User: What surface of the target does this nanobody cover? The target is YafQ, a type II toxin-antitoxin system toxin from Actinomycetota.

Target: MLRVAYTAKFQRDVKRLKKKHYDLGPLEALIDLVAQNTPEALEELRRRHNMHDLKGEWSGSRECHVANAGDWLVIWRDEDTFVIFQRTGSHDDLFR

Starting nanobody: EVQLVESGGGLVQAGGSLRLSCVASGIDISFNSLAWYRQPPGNERDWVATIFLKRTHYADSVKGRFTVSRDNAKNTLYLQMNSLEPEDTATYYCWDNLNEIWGQGTLVTVSS

Structure prediction before any mutation:
Amino acid sequence: MLRVAYTAKFQRDVKRLKKKHYDLGPLEALIDLVAQNTPEALEELRRRHNMHDLKGEWSGSRECHVANAGDWLVIWRDEDTFVIFQRTGSHDDLFR
Amino acid sequence: EVQLVESGGGLVQAGGSLRLSCVASGIDISFNSLAWYRQPPGNERDWVATIFLKRTHYADSVKGRFTVSRDNAKNTLYLQMNSLEPEDTATYYCWDNLNEIWGQGTLVTVSS
Repeated sequence: MLRVAYTAKFQRDVKRLKKKHYDLGPLEALIDLVAQNTPEALEELRRRHNMHDLKGEWSGSRECHVANAGDWLVIWRDEDTFVIFQRTGSHDDLFR
Repeated sequence: EVQLVESGGGLVQAGGSLRLSCVASGIDISFNSLAWYRQPPGNERDWVATIFLKRTHYADSVKGRFTVSRDNAKNTLYLQMNSLEPEDTATYYCWDNLNEIWGQGTLVTVSS
């Protein structure tokens, strides 16, 4: 398992979702899955969470969907020995 | 005004237990990423444990012996330290990762 870090923006995003009464359980499960960094976990992220690499200003970061349906995204960056979670929320929250 | 205050440190024999507390005042630390660090005498400050949401992470040297927890209603972070070893001797600091604020530290001394 990789060490996990959270940016200030990620933490503020989570607090905003909590105030909107989101069930944060699926987000916690996704964080665990990303931190595993096994071939099986990466395959699940690709298949069930639509994981892909971001481009442009987000180059070096990855994105996935928290649940199979809905508009709930997570963005993180892989470092050599840890993962940094950068943002979470709806597409409008993150890209507007 | 804004501060984190650690308590619960002291002298304990090897094999003993201590529970550290970190109480925030002037800020709300609910749901923030929080951590414990420790600084052994004459050494740099080392990461010990982190808590965010229900996730906890521990340094290898403390896994299975230390437990980080929080009480959002009391604006408080905890570290339960069991099976203490002389190598655990350090000043323990709490850290609010969101606001980038350190506590003032509490000294833990583990005697053999």

Advisor: It covers an N-terminal strand and two helices. The toxin's strand presents Arg3 and Tyr6; one helix offers Ala8, Phe10, Gln11, Arg12, Val14, Lys15 and Lys18, and the other Glu28, Ile31 and Asp32. The nanobody's CDR1 meets the first helix, CDR2 spans all three elements, and CDR3 sits near Tyr6 and Gln11. Numbering is sequential along each chain.

All structures and binding effects here come from computation, not experiment. Each variant is compared with the parent, the best design so far.

User: What does L53Y/N97S/L98F do?

Advisor: It ranks level with the parent, which stays. In CDR2, Tyr53 moves from the toxin's Val14 and Glu28 to Lys18 and Leu24. In CDR3, Ser97 trades a hydrogen bond to the target's Tyr6 backbone for one to Gln11, while Phe98 keeps leucine's partners, Ala8, Gln11 and Arg12.

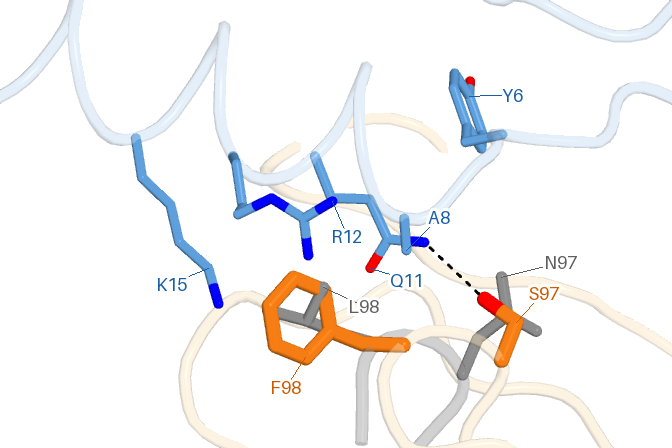
L98F and N97S near target Tyr6, Gln11 and Arg12, with old side chains gray, new ones orange and target residues blue. These views use one predicted model apiece and draw its polar contacts as dashes; a bond that most other predictions lack is treated as absent in the text.

User: And S33R/K54R/L98I?

Advisor: This variant scores below the parent. Arg33 in CDR1 keeps serine's contacts with the toxin's Gln11, and Arg54 in CDR2 adds a salt bridge to its Glu28. But Ile98 misses the target's Ala8, and framework Trp47 leaves its Arg3, possibly outweighing the new charge pair.

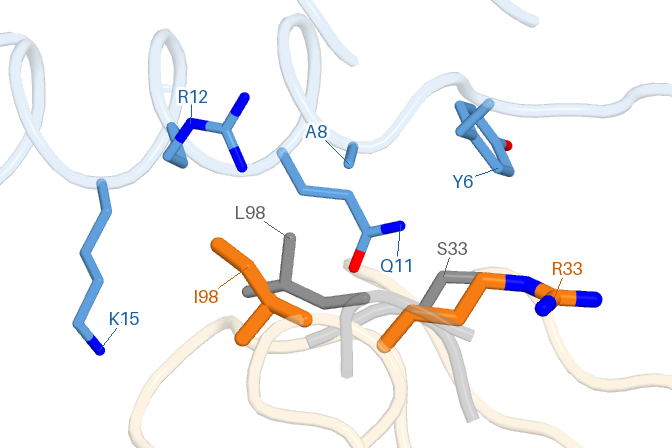
L98I and S33R near target Ala8, Gln11 and Arg12.

User: How about F31V/N32R/L98K?

Advisor: It is predicted to bind far worse, with no reliable placement. In the parent's CDR1, Phe31 rests on the toxin's Lys18 and Asn32 hydrogen-bonds to its Lys15. Two added positive charges near this basic helix may be repelled.

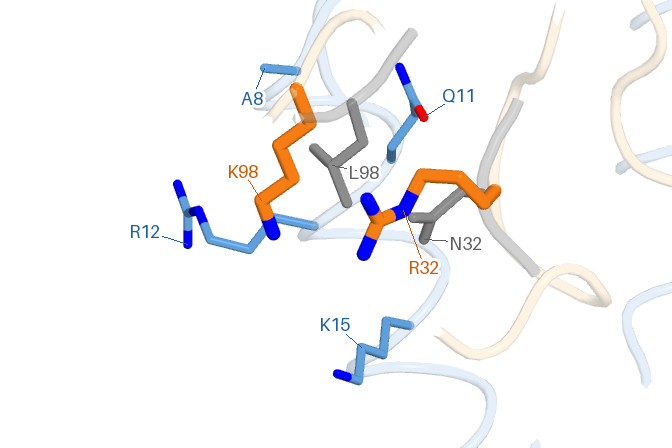
L98K and N32R near target Arg12 and Lys15.

User: What happens with N97H/L98Q?

Advisor: It ranks far worse, and its position is uncertain. The swaps replace Asn97, which bonds to the target's Tyr6 backbone, and make nonpolar Leu98 polar. Either could be responsible.

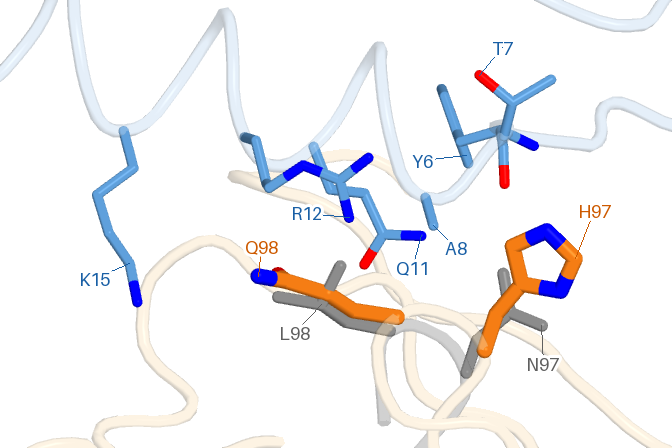
L98Q and N97H near target Tyr6, Ala8 and Gln11.

User: And S30R alone?

Advisor: It is a poorer predicted binder. Ser30 in CDR1 hydrogen-bonds through the backbone to the toxin's Lys15, whereas Arg30 makes no lasting contact. Neighbouring Phe31 picks up packing on that lysine, apparently without making up the loss.

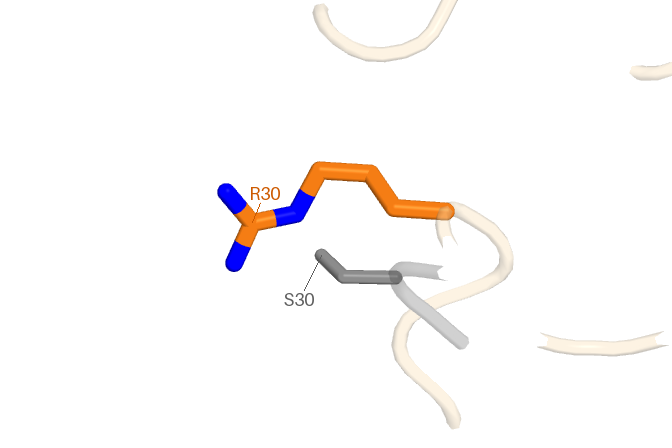
S30R, with no target residue close enough to be drawn.

User: What about F52M/L98I?

Advisor: The pair is far inferior by the score and yields no dependable complex. Phe52 in CDR2 fits among the toxin's Tyr6, Phe10, Gln11 and Val14. Flexible methionine may fill that largely hydrophobic patch less well than a ring, though Leu98 changes too.

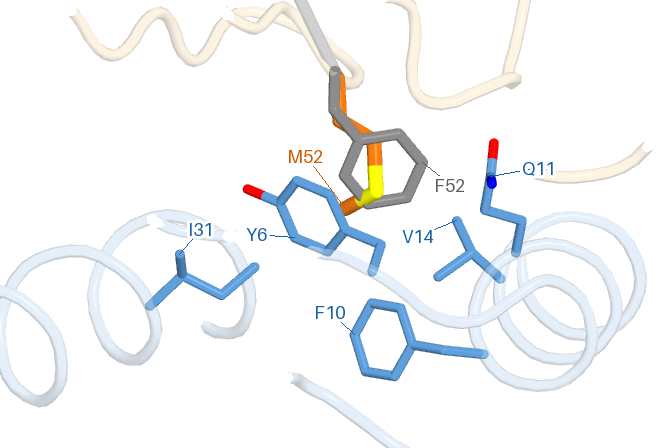
F52M among target Tyr6, Phe10, Gln11 and Val14.

User: How does N32T fare?

Advisor: It ranks worse. Thr32 only grazes the toxin's Gln11, and the hydrogen bonds from both Asn32 and Ser30 to its Lys15 disappear. In this parent, asparagine's longer reach seems to help hold CDR1 against the lysine.

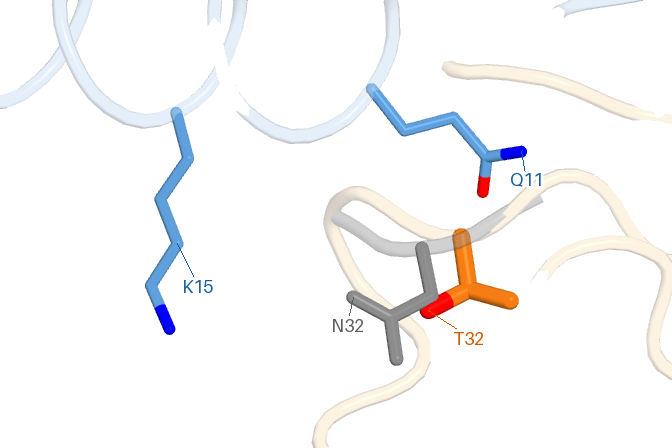
N32T beside target Gln11 and Lys15.

User: And N32Y/F52R/N97D?

Advisor: It scores far below the parent, without a trustworthy binding geometry. The nanobody gives up two hydrogen-bonding asparagines and puts a charge where Phe52 meets the target's aromatic rings. That charge is a plausible but untested culprit.

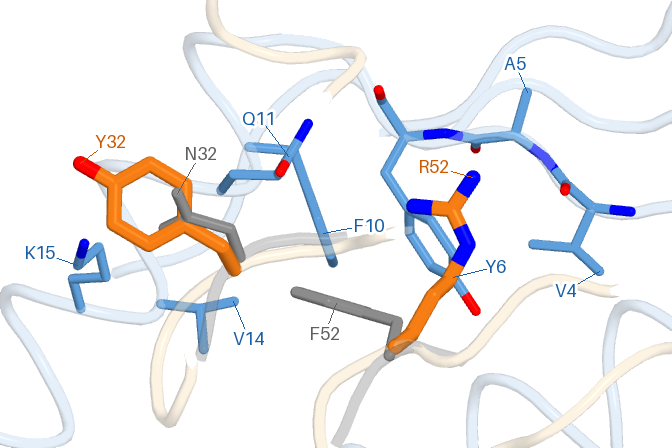
F52R and N32Y, laid onto the earlier design's pose, near target Tyr6, Phe10 and Lys15.

User: What comes of K54P/L98A?

Advisor: Predicted binding is far worse, and the docking is unresolved. Proline replaces a lysine lying against the toxin's Glu28 and may distort CDR2, while alanine offers much less surface than leucine to the first helix.

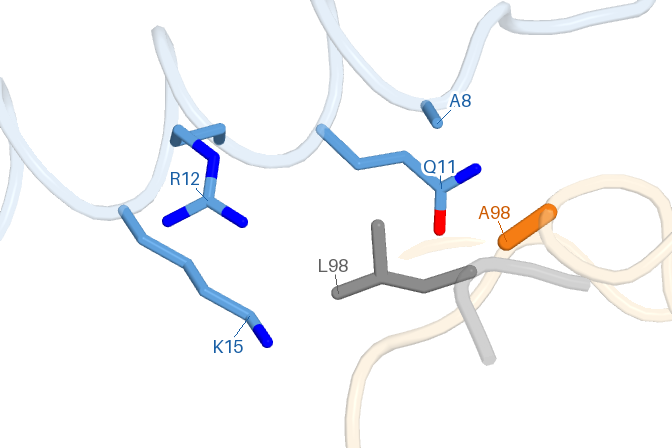
L98A near target Ala8, Gln11 and Arg12.

User: And S30Y/L98T?

Advisor: This is a far poorer predicted binder, with no clear placement. Tyrosine adds bulk where Ser30 meets the toxin's Lys15, and threonine is shorter and more polar than Leu98. Their effects cannot be separated.

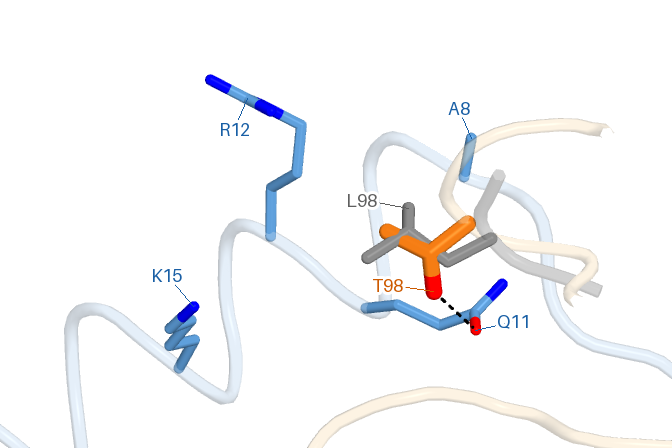
L98T near target Ala8, Gln11 and Arg12.

User: What does L53E do?

Advisor: It ranks far worse, and no convincing complex emerges. Leu53 lies against the toxin's Val14 and Glu28, so glutamate probably both sacrifices hydrophobic packing and faces a like charge.

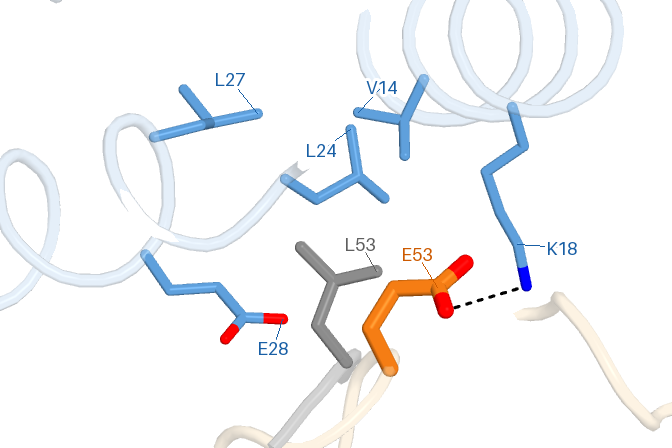
L53E near target Val14, Leu24 and Glu28.

User: How about S33N/E100S?

Advisor: It ranks better and becomes the parent. Asn33 keeps serine's packing and backbone hydrogen bond with the toxin's Gln11, while position 100 in CDR3 makes no stable contact either way. Elsewhere, the nanobody's Asp28 gains a salt bridge and backbone hydrogen bond to the target's Lys15, and Asn97 switches from the target's Tyr6 to Gln11, though some packing is lost. Any benefit looks indirect.

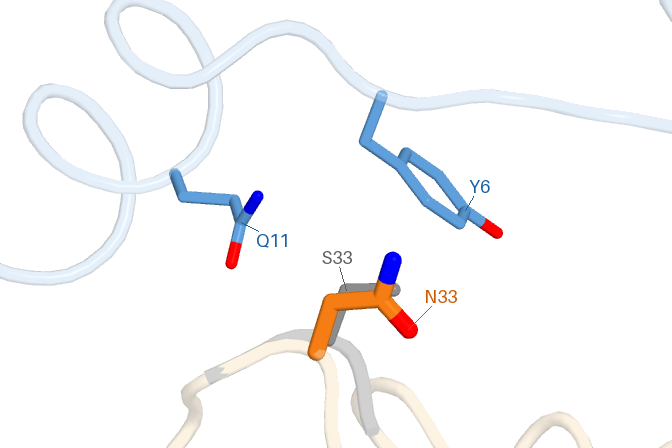
S33N beside target Tyr6 and Gln11.

User: And N32S on that parent?

Advisor: It is predicted to bind far worse. Ser32 loses asparagine's hydrogen bond to the toxin's Lys15, and the nanobody's Asp28 and Ser30 release that lysine too. In this setting, the shorter side chain appears to undo a whole polar network.

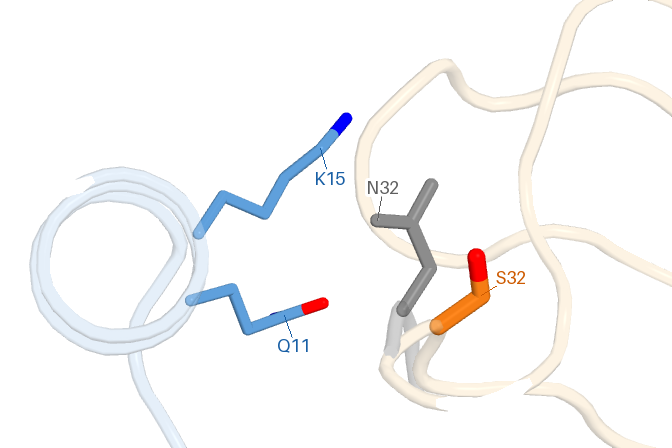
N32S beside target Gln11 and Lys15.

User: What about S30L/F52I/L98M?

Advisor: It scores far below the parent and cannot be placed reliably. All three positions touch the toxin's first helix in the parent. Although the replacements are hydrophobic, their shapes may fit poorly, particularly without Phe52's ring.

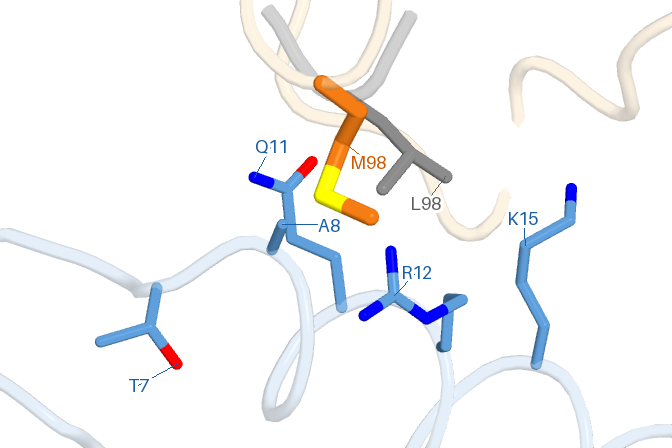
L98M, laid onto the earlier design's pose, near target Ala8, Gln11 and Arg12.

User: And H57E?

Advisor: This variant is superior by the score and is carried forward. In the parent, His57 of CDR2 has no persistent contact, whereas Glu57 hydrogen-bonds to the toxin's Val4 backbone. A carboxylate can accept a bond from an exposed strand edge, and the target's nearby Arg3 may favor its charge. Trp47 and Phe52 also regain packing, although the nanobody's Asp28 loses its salt bridge.

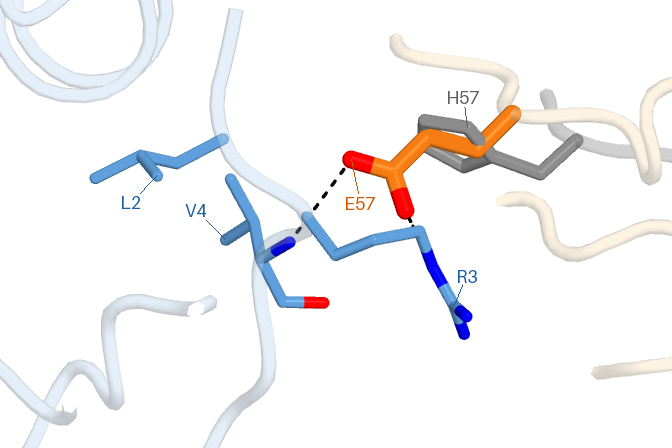
H57E beside target Leu2, Arg3 and Val4.

User: How does S30W/K54R/R55I compare?

Advisor: It scores about the same, so the parent stays. Trp30 keeps the backbone bond to the toxin's Lys15, and Arg54 adds a salt bridge to its Glu28. In CDR2, Ile55 packs on the target's Glu28 and Ile31 but gives up arginine's bonds to Tyr6 and Asp32. Gains and losses may cancel.

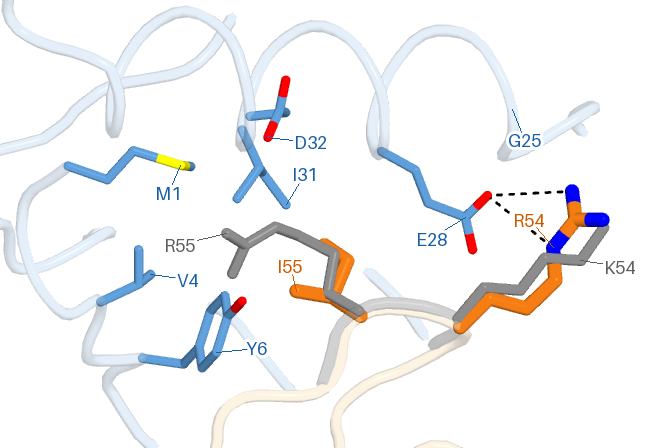
R55I and K54R near target Glu28, Ile31 and Asp32.

User: And N32S/N33A/N99H?

Advisor: It is a better predicted binder and becomes the parent. Ser32 gives up the bond to the toxin's Lys15, as does Ser30, but Phe31 now packs on that lysine. Ala33 keeps packing on the target's Tyr6 and the backbone bond to Gln11, while position 99 in CDR3 still makes no firm contact. Leu53 reaches the target's Leu24, and Asn97 returns to its Tyr6 backbone. Since N32S alone scores far below an earlier parent, its effect seems to depend on context, and no single swap earns the credit.

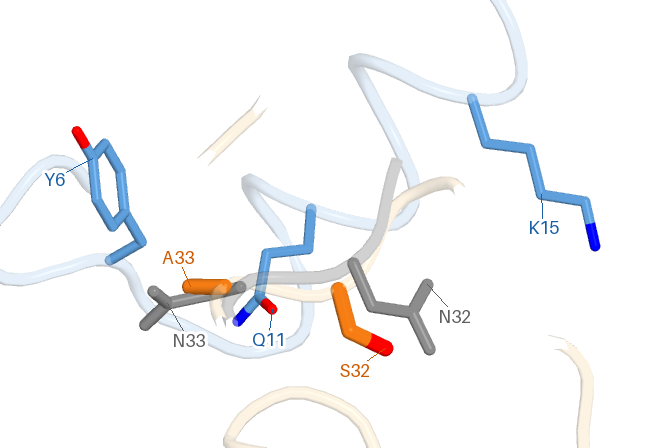
N33A and N32S near target Tyr6, Gln11 and Lys15.

User: What does K54R/E57T do?

Advisor: It ranks worse. Arg54 exchanges a backbone hydrogen bond to the toxin's Glu28 for a salt bridge, while Thr57 loses glutamate's contacts with the target's Arg3 and Val4. Threonine is probably too short to reach the strand.

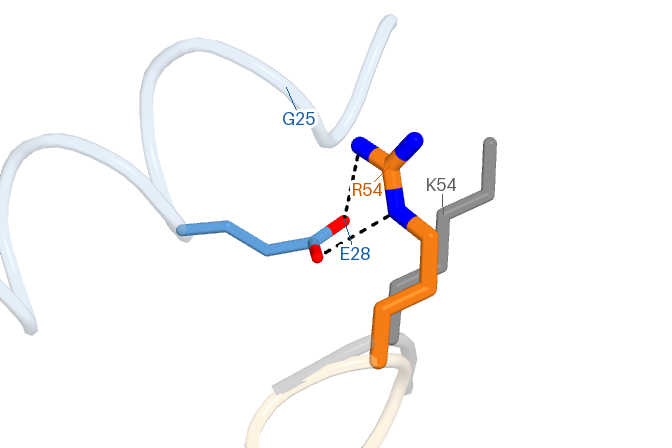
K54R beside target Gly25 and Glu28.

User: And E57K/N97D/H99N?

Advisor: It is far inferior by the score. Lys57 loses the strand contacts and may be repelled by the toxin's Arg3. Asp97 bonds to the target's Gln11 instead of Tyr6, and position 99 remains unengaged. Ala33, Leu53 and Leu98 each lose a contact as well.

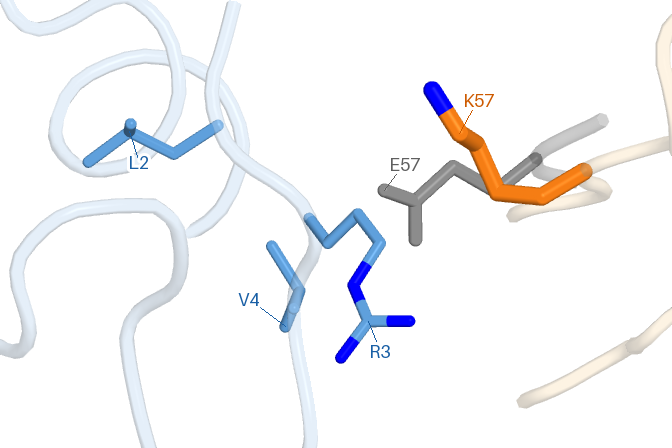
E57K beside target Leu2, Arg3 and Val4.

User: Which design comes out best overall?

Advisor: The one carrying N32S/S33A/H57E/N99H/E100S relative to the start. It ranks far better than the starting nanobody, and its interface is predicted with confidence.

Final nanobody: EVQLVESGGGLVQAGGSLRLSCVASGIDISFSALAWYRQPPGNERDWVATIFLKRTEYADSVKGRFTVSRDNAKNTLYLQMNSLEPEDTATYYCWDNLHSIWGQGTLVTVSS

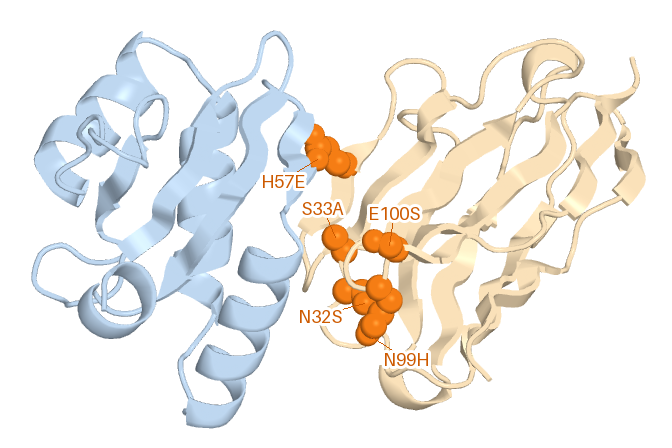
The final complex, with the target pale blue, the binder pale orange and side chains that differ from the start as orange spheres.

User: So what does this target want from a binder?

Advisor: The predictions favor a hydrophobic center with polar anchors on the strand. Aromatic Phe52 covers the toxin's Tyr6, Phe10 and Val14, nonpolar Leu53 meets its Val14 and Leu24, and Leu98 lies on its Ala8 and Gln11. Every variant replacing Phe52 ranks far worse, as do most replacing Leu98, although neither is changed alone.

Along the strand, they favor acidic Glu57 and the amide of Asn97, bonding to the target's Val4 and Tyr6 backbones, with framework Tyr37 and Trp47 at its Arg3. In CDR1, Phe31 covers the target's Lys15 and Lys18, and small residues at 32 and 33 suit the final combination. Arg55 pairs with the target's Asp32, but appears replaceable alongside other swaps.

They disfavor glutamate at 53, arginine at 30, and shortening Asn32 alone in the parents tested. Variants with threonine or lysine at 57 also rank worse. An extra salt bridge is no guarantee either: Arg54 forms one with the toxin's Glu28 in every variant carrying it, yet none ranks above its parent.